# Nanobody mutations against a gammaproteobacterial Smr domain-containing protein

Target, an Smr domain-containing protein from unclassified Gammaproteobacteria: MKRFQERGIECLDLHGVRHHEVEEVVLDFCLSQQNFIPLKIICGNSKKMIDLCEKSLNNSEITYQMQRYGIILITKI

Starting nanobody: QVQLVESGGALVQPGGSLRLSCAASGFISTSAIMRWYRQAPGKEREWVAGMVVPTNLKSYEDSVKGRFTISRDDARNTVYLQMNSLKPEDTAVYYCNVKRGRDYWGQGTQVTVSS

Modelled complex:
């Protein structure tokens, strides 16, 4: 996974993250970067990756929008 | 529905330690996220530490890593913040936050680190 900034927005790219690691990686990113909302998570074109990411966010009551397929914008934690 | 009361704030010398407590009026074990924030005079409230309840994942703001520890005691419905190696820049009002369908906030407890 890669963390980077684009146009002032903190981004997490999930490419290469294993399915069993997604929850921890996503939640750690959200919590550790919550002072810099909005945050962006790039799931790619994998339905499984998108589902895992959304499940993790929903289970933790983190508010997000699907900006476009595979691109999640975190708006409130 | 959930009321939070922080305690444990005090005046302490640099290098000292404090443990903050956040007593809840409802079950915190069913919460989604527990967090500590702080607000220094003239500054915006900032996140300090957080815990995802179901997974027990803990995360910290960079300036407190290795010095602060968030924890909970479900039997006592209490969230803790153990603060070690305190610095003057840690001086702030500390707030407890619990997310359980919505955000609940305490009234804050004052921590002052001064020689």
């Amino acid at each position: 996974m890669k963390r980077f900034q684009e146009r002032g927005i903190e981004c997490l790219d999930l490419h290469g993250v294993r399915h069993h690691e997604v929850e921890e990686v996503v939640l750690d990113f959200c919590l550790s970067q919550q002072n810099f909302i909005p945050l962006k998570i790039i799931c790619g074109n994998s339905k499984k990756m998108i589902d895992l990411c959304e499940k993790s966010l929903n289970n933790s009551e983190i508010t997000y929008q699907m900006q476009r397929y595979g691109i999640i914008l975190i708006t409130k934690i | 529905q959930v009321q939070l009361v922080e305690s444990g704030g005090a005046l302490v010398q640099p290098g000292g330690s404090l443990r903050l407590s956040c007593a809840a009026s409802g079950f915190i074990s069913t919460s989604a996220i527990m967090r500590w924030y702080r607000q220094a005079p003239g500054k915006e409230r900032e996140w300090v530490a957080g815990m995802v309840v179901p997974t027990n994942l803990k995360s910290y703001e960079d300036s407190v890593k290795g010095r602060f520890t968030i924890s909970r005691d479900d039997a006592r419905n209490t969230v803790y913040l153990q603060m070690n190696s305190l610095k003057p820049e840690d001086t702030a009002v500390y707030y407890c936050n619990v997310k359980r369908g919505r955000d609940y906030w305490g009234q804050g407890t004052q921590v002052t680190v001064s020689s």

The target site comprised helical residues (E23, E24, L27, D28, L31, S32, N58–S60) and loop residues (Q34, N35, E61, I62, I77), with K76 nearby. Both chains are numbered sequentially, without an antibody numbering scheme, and all mutations were in the binder. Every structure and binding effect here is a model prediction, not an experimental finding.

## The CDR3 edge and CDR1

The first step, D103→E, lengthened a CDR3 residue that formed a salt bridge with target K76. The binder ended up with worse predicted binding than the starting design. Glutamate only grazed K76, and although binder K99 gained a hydrogen bond, CDR1 lost contacts with target L31, S60 and E61. The extra methylene probably misplaced the charge.

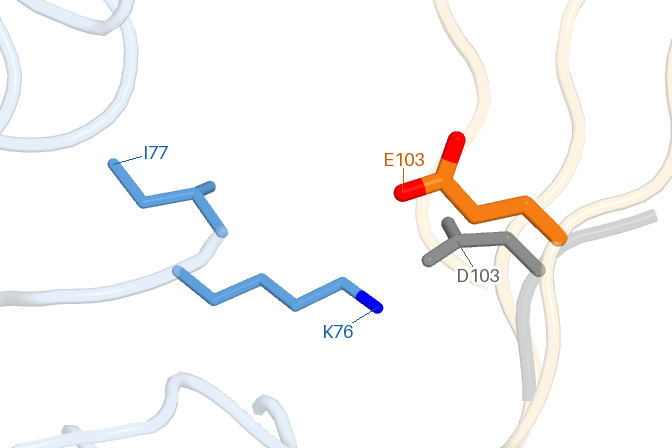
D103→E near target K76 and I77, with the old side chain gray, the new one orange and target residues blue. Dashes in these pictures mark polar contacts in a single prediction; the text counts only contacts that most of the models share.

I33→V shortened a CDR1 side chain resting against target L31 and I62. The bottom line was much poorer predicted binding. No reliable complex emerged, suggesting that valine was too small for this hydrophobic patch.

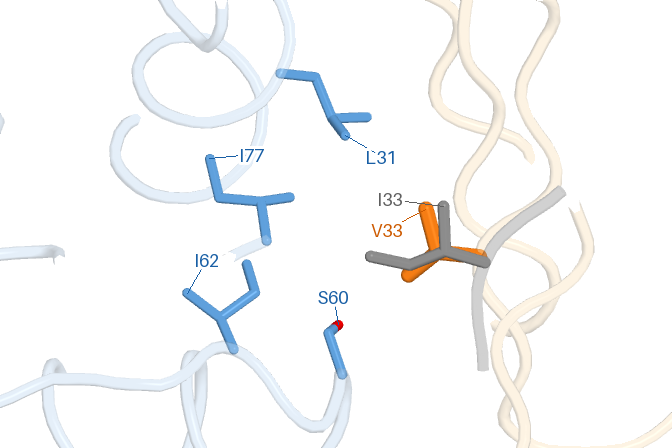
I33→V with target L31, S60, I62 and I77.

I33→L + V52→P + N56→G + R100→Q altered the same residue, CDR2's contact with target L27 and L31 (V52), and two residues with little or no contact. Against the target, this made for a far worse predicted binder. The model could not place it with confidence, and no single mutation could be blamed.

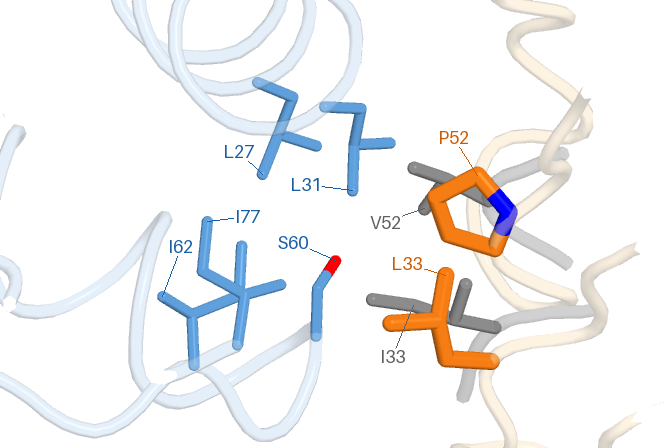
I33→L + V52→P with target L27, L31 and I62.

R35→S replaced a CDR1 arginine hydrogen-bonded to target Q34 and the I77 backbone. The sequence containing it was predicted to bind more loosely. Serine, presumably too short, reached neither partner, and binder A32 and V52 also lost contacts.

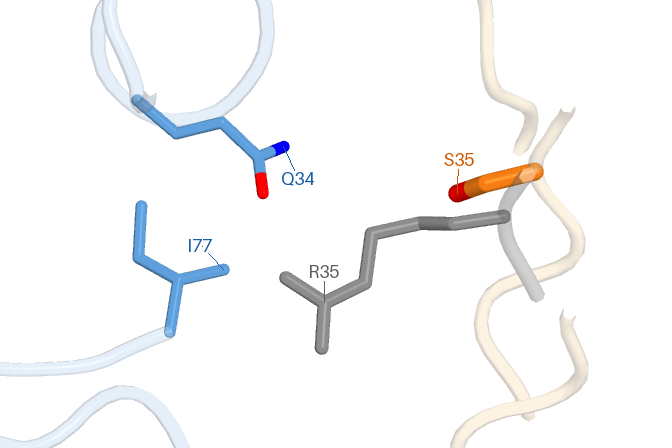
R35→S with target Q34 and I77.

## CDR2 and the CDR1 rim

In L57→S + R100→Q + G101→R, the CDR2 leucine had covered target E24, L27 and D28. In CDR3, R100 had brushed target E61 and the G101 backbone had hydrogen-bonded to it. Predicted binding ended up far worse, with no dependable docking. Lost hydrophobic cover or crowding at 101 could have been responsible.

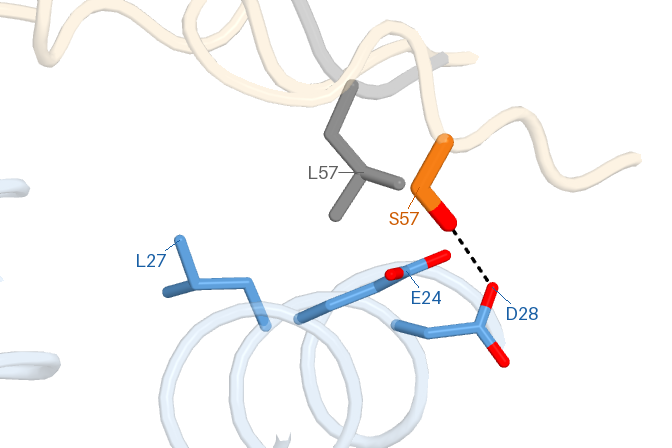
L57→S with target E24, L27 and D28.

A32→L enlarged a CDR1 residue lying against target S60 and E61. Predicted binding was essentially unaffected, and the starting design remained the current lead. Leucine touched the same residues, so its extra bulk apparently found nothing new to bury.

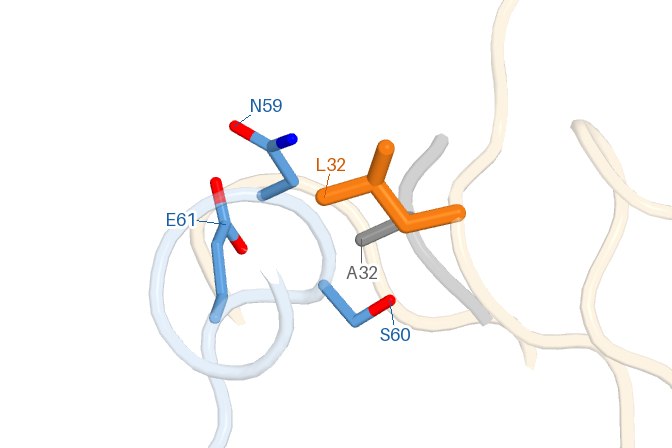
A32→L with target N59, S60 and E61.

T30→D introduced a negative charge at a CDR1 position with no persistent target contact. It made for a better predicted binder, which became the current lead. Aspartate also stayed clear of the target, so the contacts did not explain the gain.

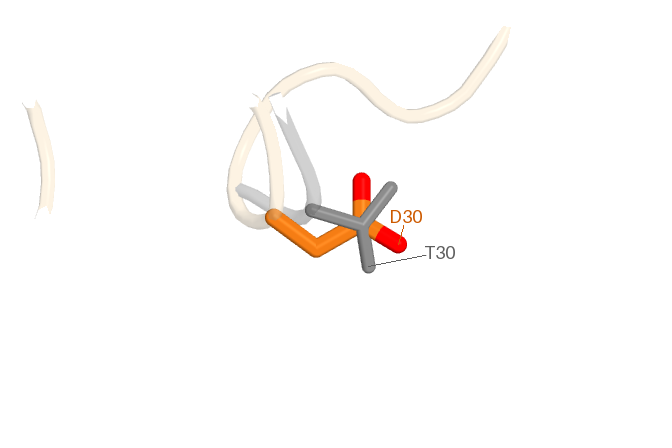
T30→D, with no target residue close enough to draw.

T55→S removed a methyl group from a CDR2 residue that skimmed target E23. This sequence was predicted to bind far more loosely than the current lead. Serine lost that touch while binder L57 gained contact with target E24, changes too small to explain the drop.

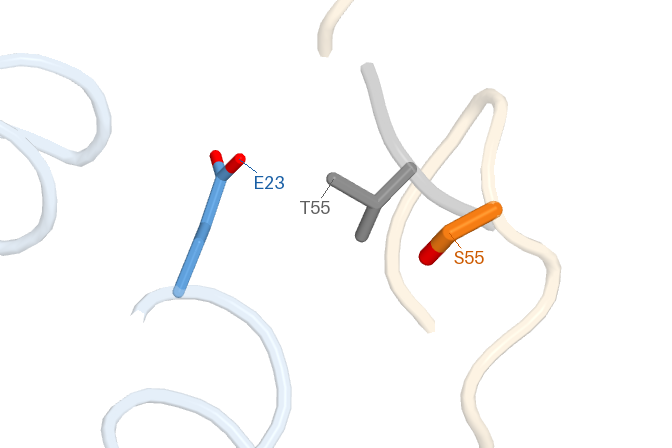
T55→S with target E23.

I33→L + L57→V + K58→R changed the CDR1 contact with target L31 and I62, the CDR2 contact with target L27 and D28, and a lysine away from the target. The binder ended up better in predicted binding and became the current lead. It docked differently: L33 met target L31 and S60, V57 met E23 and E24, and R58 lightly touched that same helix. Binder V52 and Y37 gained contacts, while A32 lost its contacts and R35 its bond to target Q34. The gain probably reflected this overall refit and could not be assigned to one mutation.

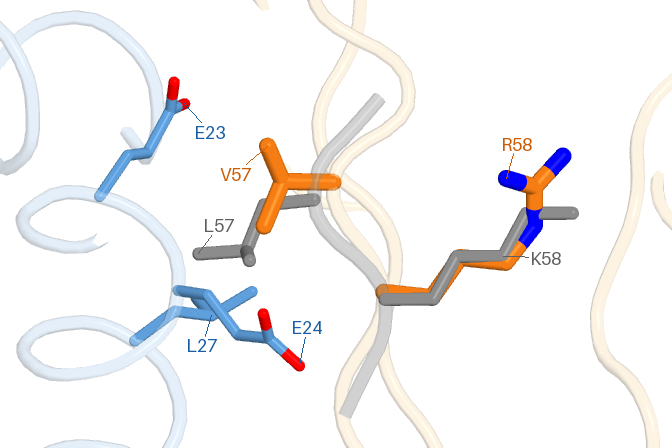
L57→V + K58→R with target E23, E24 and L27, the old binder laid onto the new pose.

## CDR2 and CDR3 around target E23 and E61

T55→S + N56→G + K99→R came next. Binder T55 now leaned on and hydrogen-bonded to target E23, N56 made no lasting contact, and K99 lay against target E61 and I77. The result was poorer predicted binding. S55 kept the hydrogen bond, and R99 bonded to the backbones of target E61 and I77. Lost packing at 55, and between binder V52 and target S60, may have outweighed those bonds.

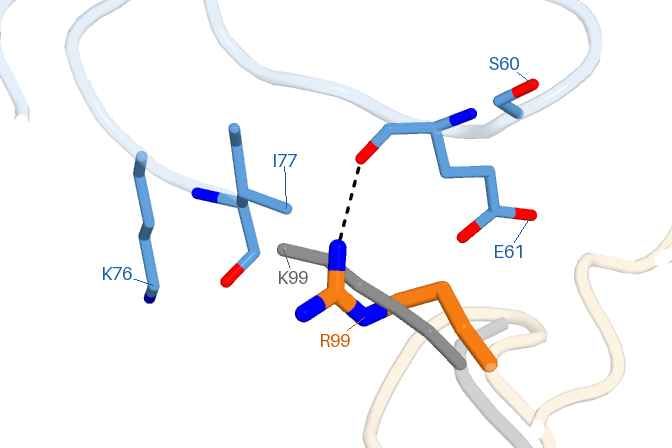
K99→R with target S60, E61, K76 and I77.

V52→A + P54→R + T55→S + K99→R repeated two of those mutations. It also changed V52, which touched target L27, N59 and S60, and P54, which stood clear. This made for a better predicted binder and a new current lead. S55 and R99 bonded as in the previous step, A52 and R54 made only glancing contacts, and binder A32 returned to target S60 and E61. The difference therefore lay with A52, R54 or the retained N56; a smaller residue at 52 may have let CDR1 settle.

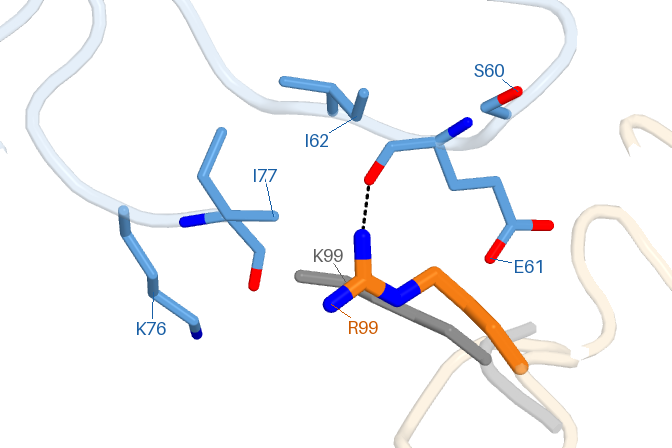
K99→R with target E61, I62 and I77.

A52→V + S55→G + R99→N enlarged the lightly touching alanine and replaced the residues bonded to target E23 and to the E61 and I77 backbones. The sequence was predicted to bind much more loosely. V52 met target L27, but G55 lost contact and N99 bonded only to E61. The binder shifted, with A32 and Y37 losing packing as S31 gained contacts. The missing hydrogen bonds were a likely cause.

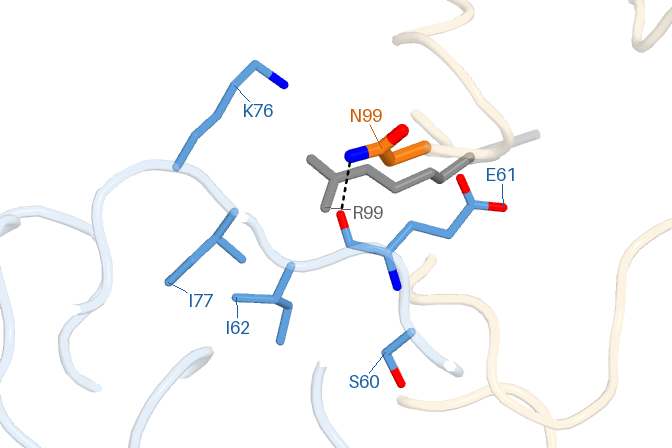
R99→N with target S60, E61 and I77.

R35→K + S55→I + R99→M + G101→L replaced the same two hydrogen-bonding side chains, the now marginal R35, and the glycine bonded to target E61. Predicted binding ended up far worse. In a shifted complex, I55, M99 and L101 made no hydrogen bonds to the target. New links from K35 to the target I77 backbone and from binder R54 to target E23 apparently could not compensate.

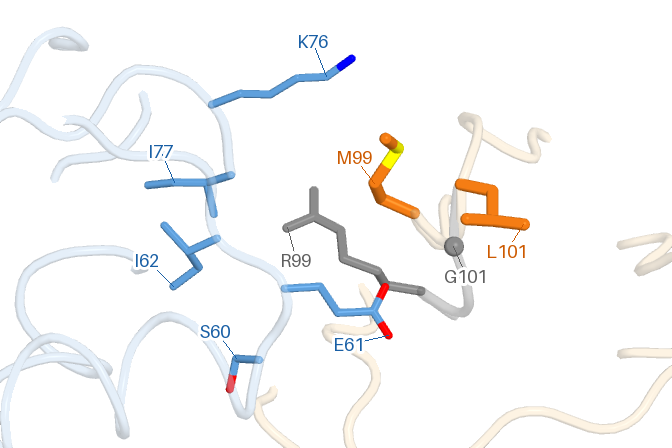
R99→M + G101→L with target E61, K76 and I77.

## The target's E23–S32 helix and the binder's periphery

L33→I + S55→A + V57→Y + S59→L altered the packing against target S60 (L33) and E23, E24 and L27 (V57), along with the serines bonded to target E23 and D28. The bottom line was much poorer predicted binding, without a credible bound arrangement. Removing both hydroxyls while adding bulk plausibly spoiled the fit along this acidic helix.

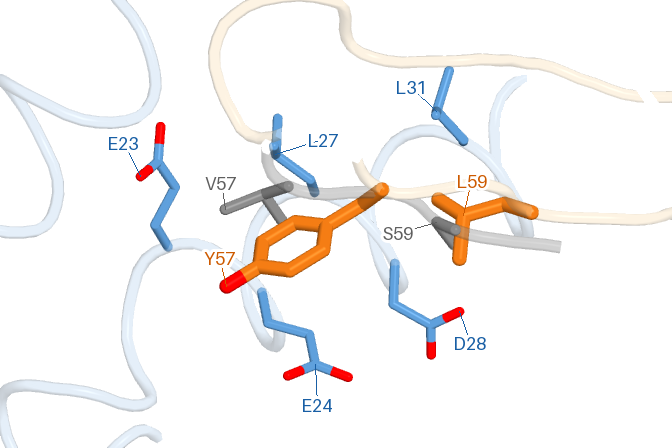
V57→Y + S59→L with target E23, E24, L27 and D28.

M34→L + N56→G + R102→G changed one residue in each CDR, none in sustained contact with the target. This made for an essentially unchanged binder in the predictions, and the current lead stayed. Only G102 brushed target E61, consistent with peripheral roles for all three.

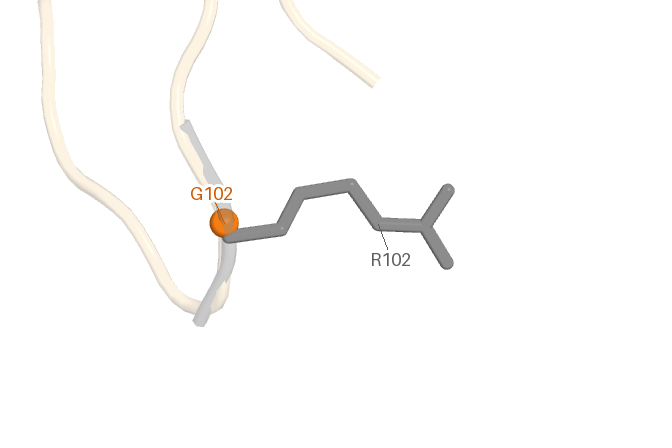
R102→G, with no target residue close enough to draw.

L33→N + V57→Y + S59→L + R99→Q replaced the binder's contacts with target S60, the E23–D28 stretch, and the E61 and I77 backbones. The sequence was predicted to bind far more loosely, and its placement was uncertain. Both variants carrying Y57 and L59 behaved this way, casting suspicion on the pair without isolating it.

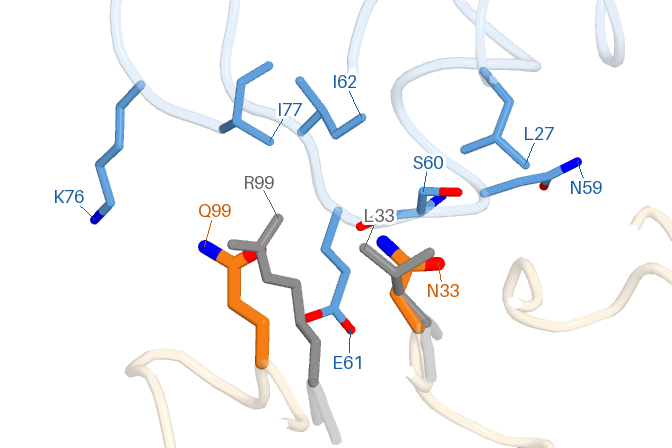
R99→Q + L33→N with target S60, E61 and I77, the variant laid onto the earlier design's pose.

## Polar contacts in CDR2 and CDR3

S55→T + S59→T + R99→T placed threonine at the positions hydrogen-bonded to target E23, D28 and the E61 and I77 backbones. The binder shifted to much worse predicted binding. In its new position, T55 and T59 touched the helix without hydrogen bonds, and T99 lost contact. Threonine at 55 had bonded to E23 earlier, so the loss probably reflected the combination.

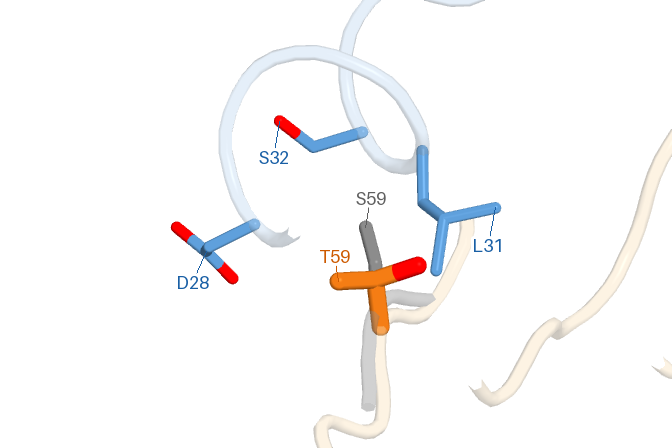
S59→T with target D28, L31 and S32, the old binder laid onto the new pose.

R54→P + R99→K + R100→Q removed three arginines: R54 grazed target N58 and N59, R99 bonded to the E61 and I77 backbones, and R100 grazed E61. Predicted binding was much poorer. K99 kept only the E61 bond, the binder moved, and A32 and Y37 lost packing. Lysine's inability to bridge both backbones here, or reduced positive charge near an acidic site, may have contributed.

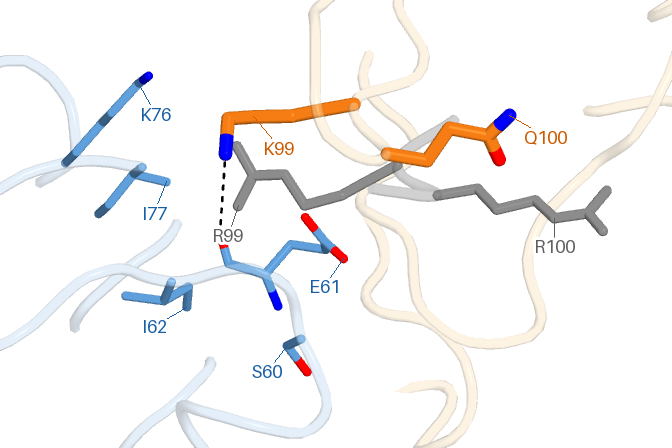
R99→K + R100→Q with target E61, K76 and I77.

## What the predictions favored at this site

The best design carried T30→D + I33→L + V52→A + P54→R + T55→S + L57→V + K58→R + K99→R. It had a confidently modelled interface and far better predicted binding than the start.

Final nanobody: QVQLVESGGALVQPGGSLRLSCAASGFISDSALMRWYRQAPGKEREWVAGMAVRSNVRSYEDSVKGRFTISRDDARNTVYLQMNSLKPEDTAVYYCNVRRGRDYWGQGTQVTVSS

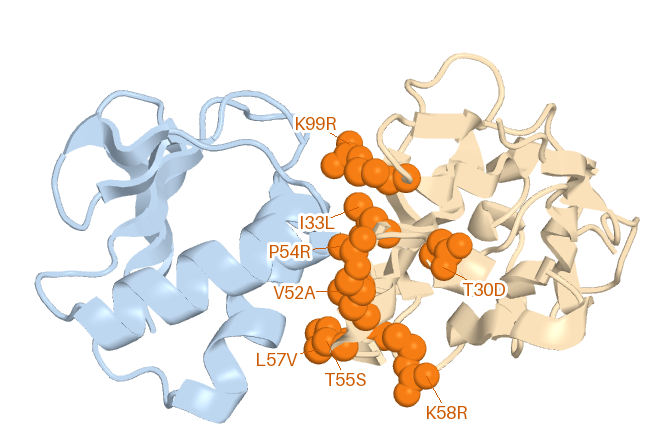
The final complex, with the target pale blue, the binder pale orange and side chains that differ from the start as orange spheres.

Along the target helix, the predictions favored small hydroxyl side chains at binder 55 and 59, bonded to E23 and D28, with compact V57 between them. Serine at 55 was favorable only alongside other mutations. At the target's E61 and I77, they favored arginine at binder 99 bridging the two backbones, with G101 adding a backbone bond. Binder 33 suited leucine or isoleucine depending on the docking, and 32 accepted alanine or leucine. The framework aromatics Y37 and W47, never mutated, covered target L31, S32 and Q34. Aspartate at binder 30 helped for reasons the contacts did not reveal.

The predictions disfavored valine at 33, serine at 35 and glutamate at 103 in the starting design. Later, they disfavored combinations that put bulk at 57 and 59, enlarged 101, or replaced R99.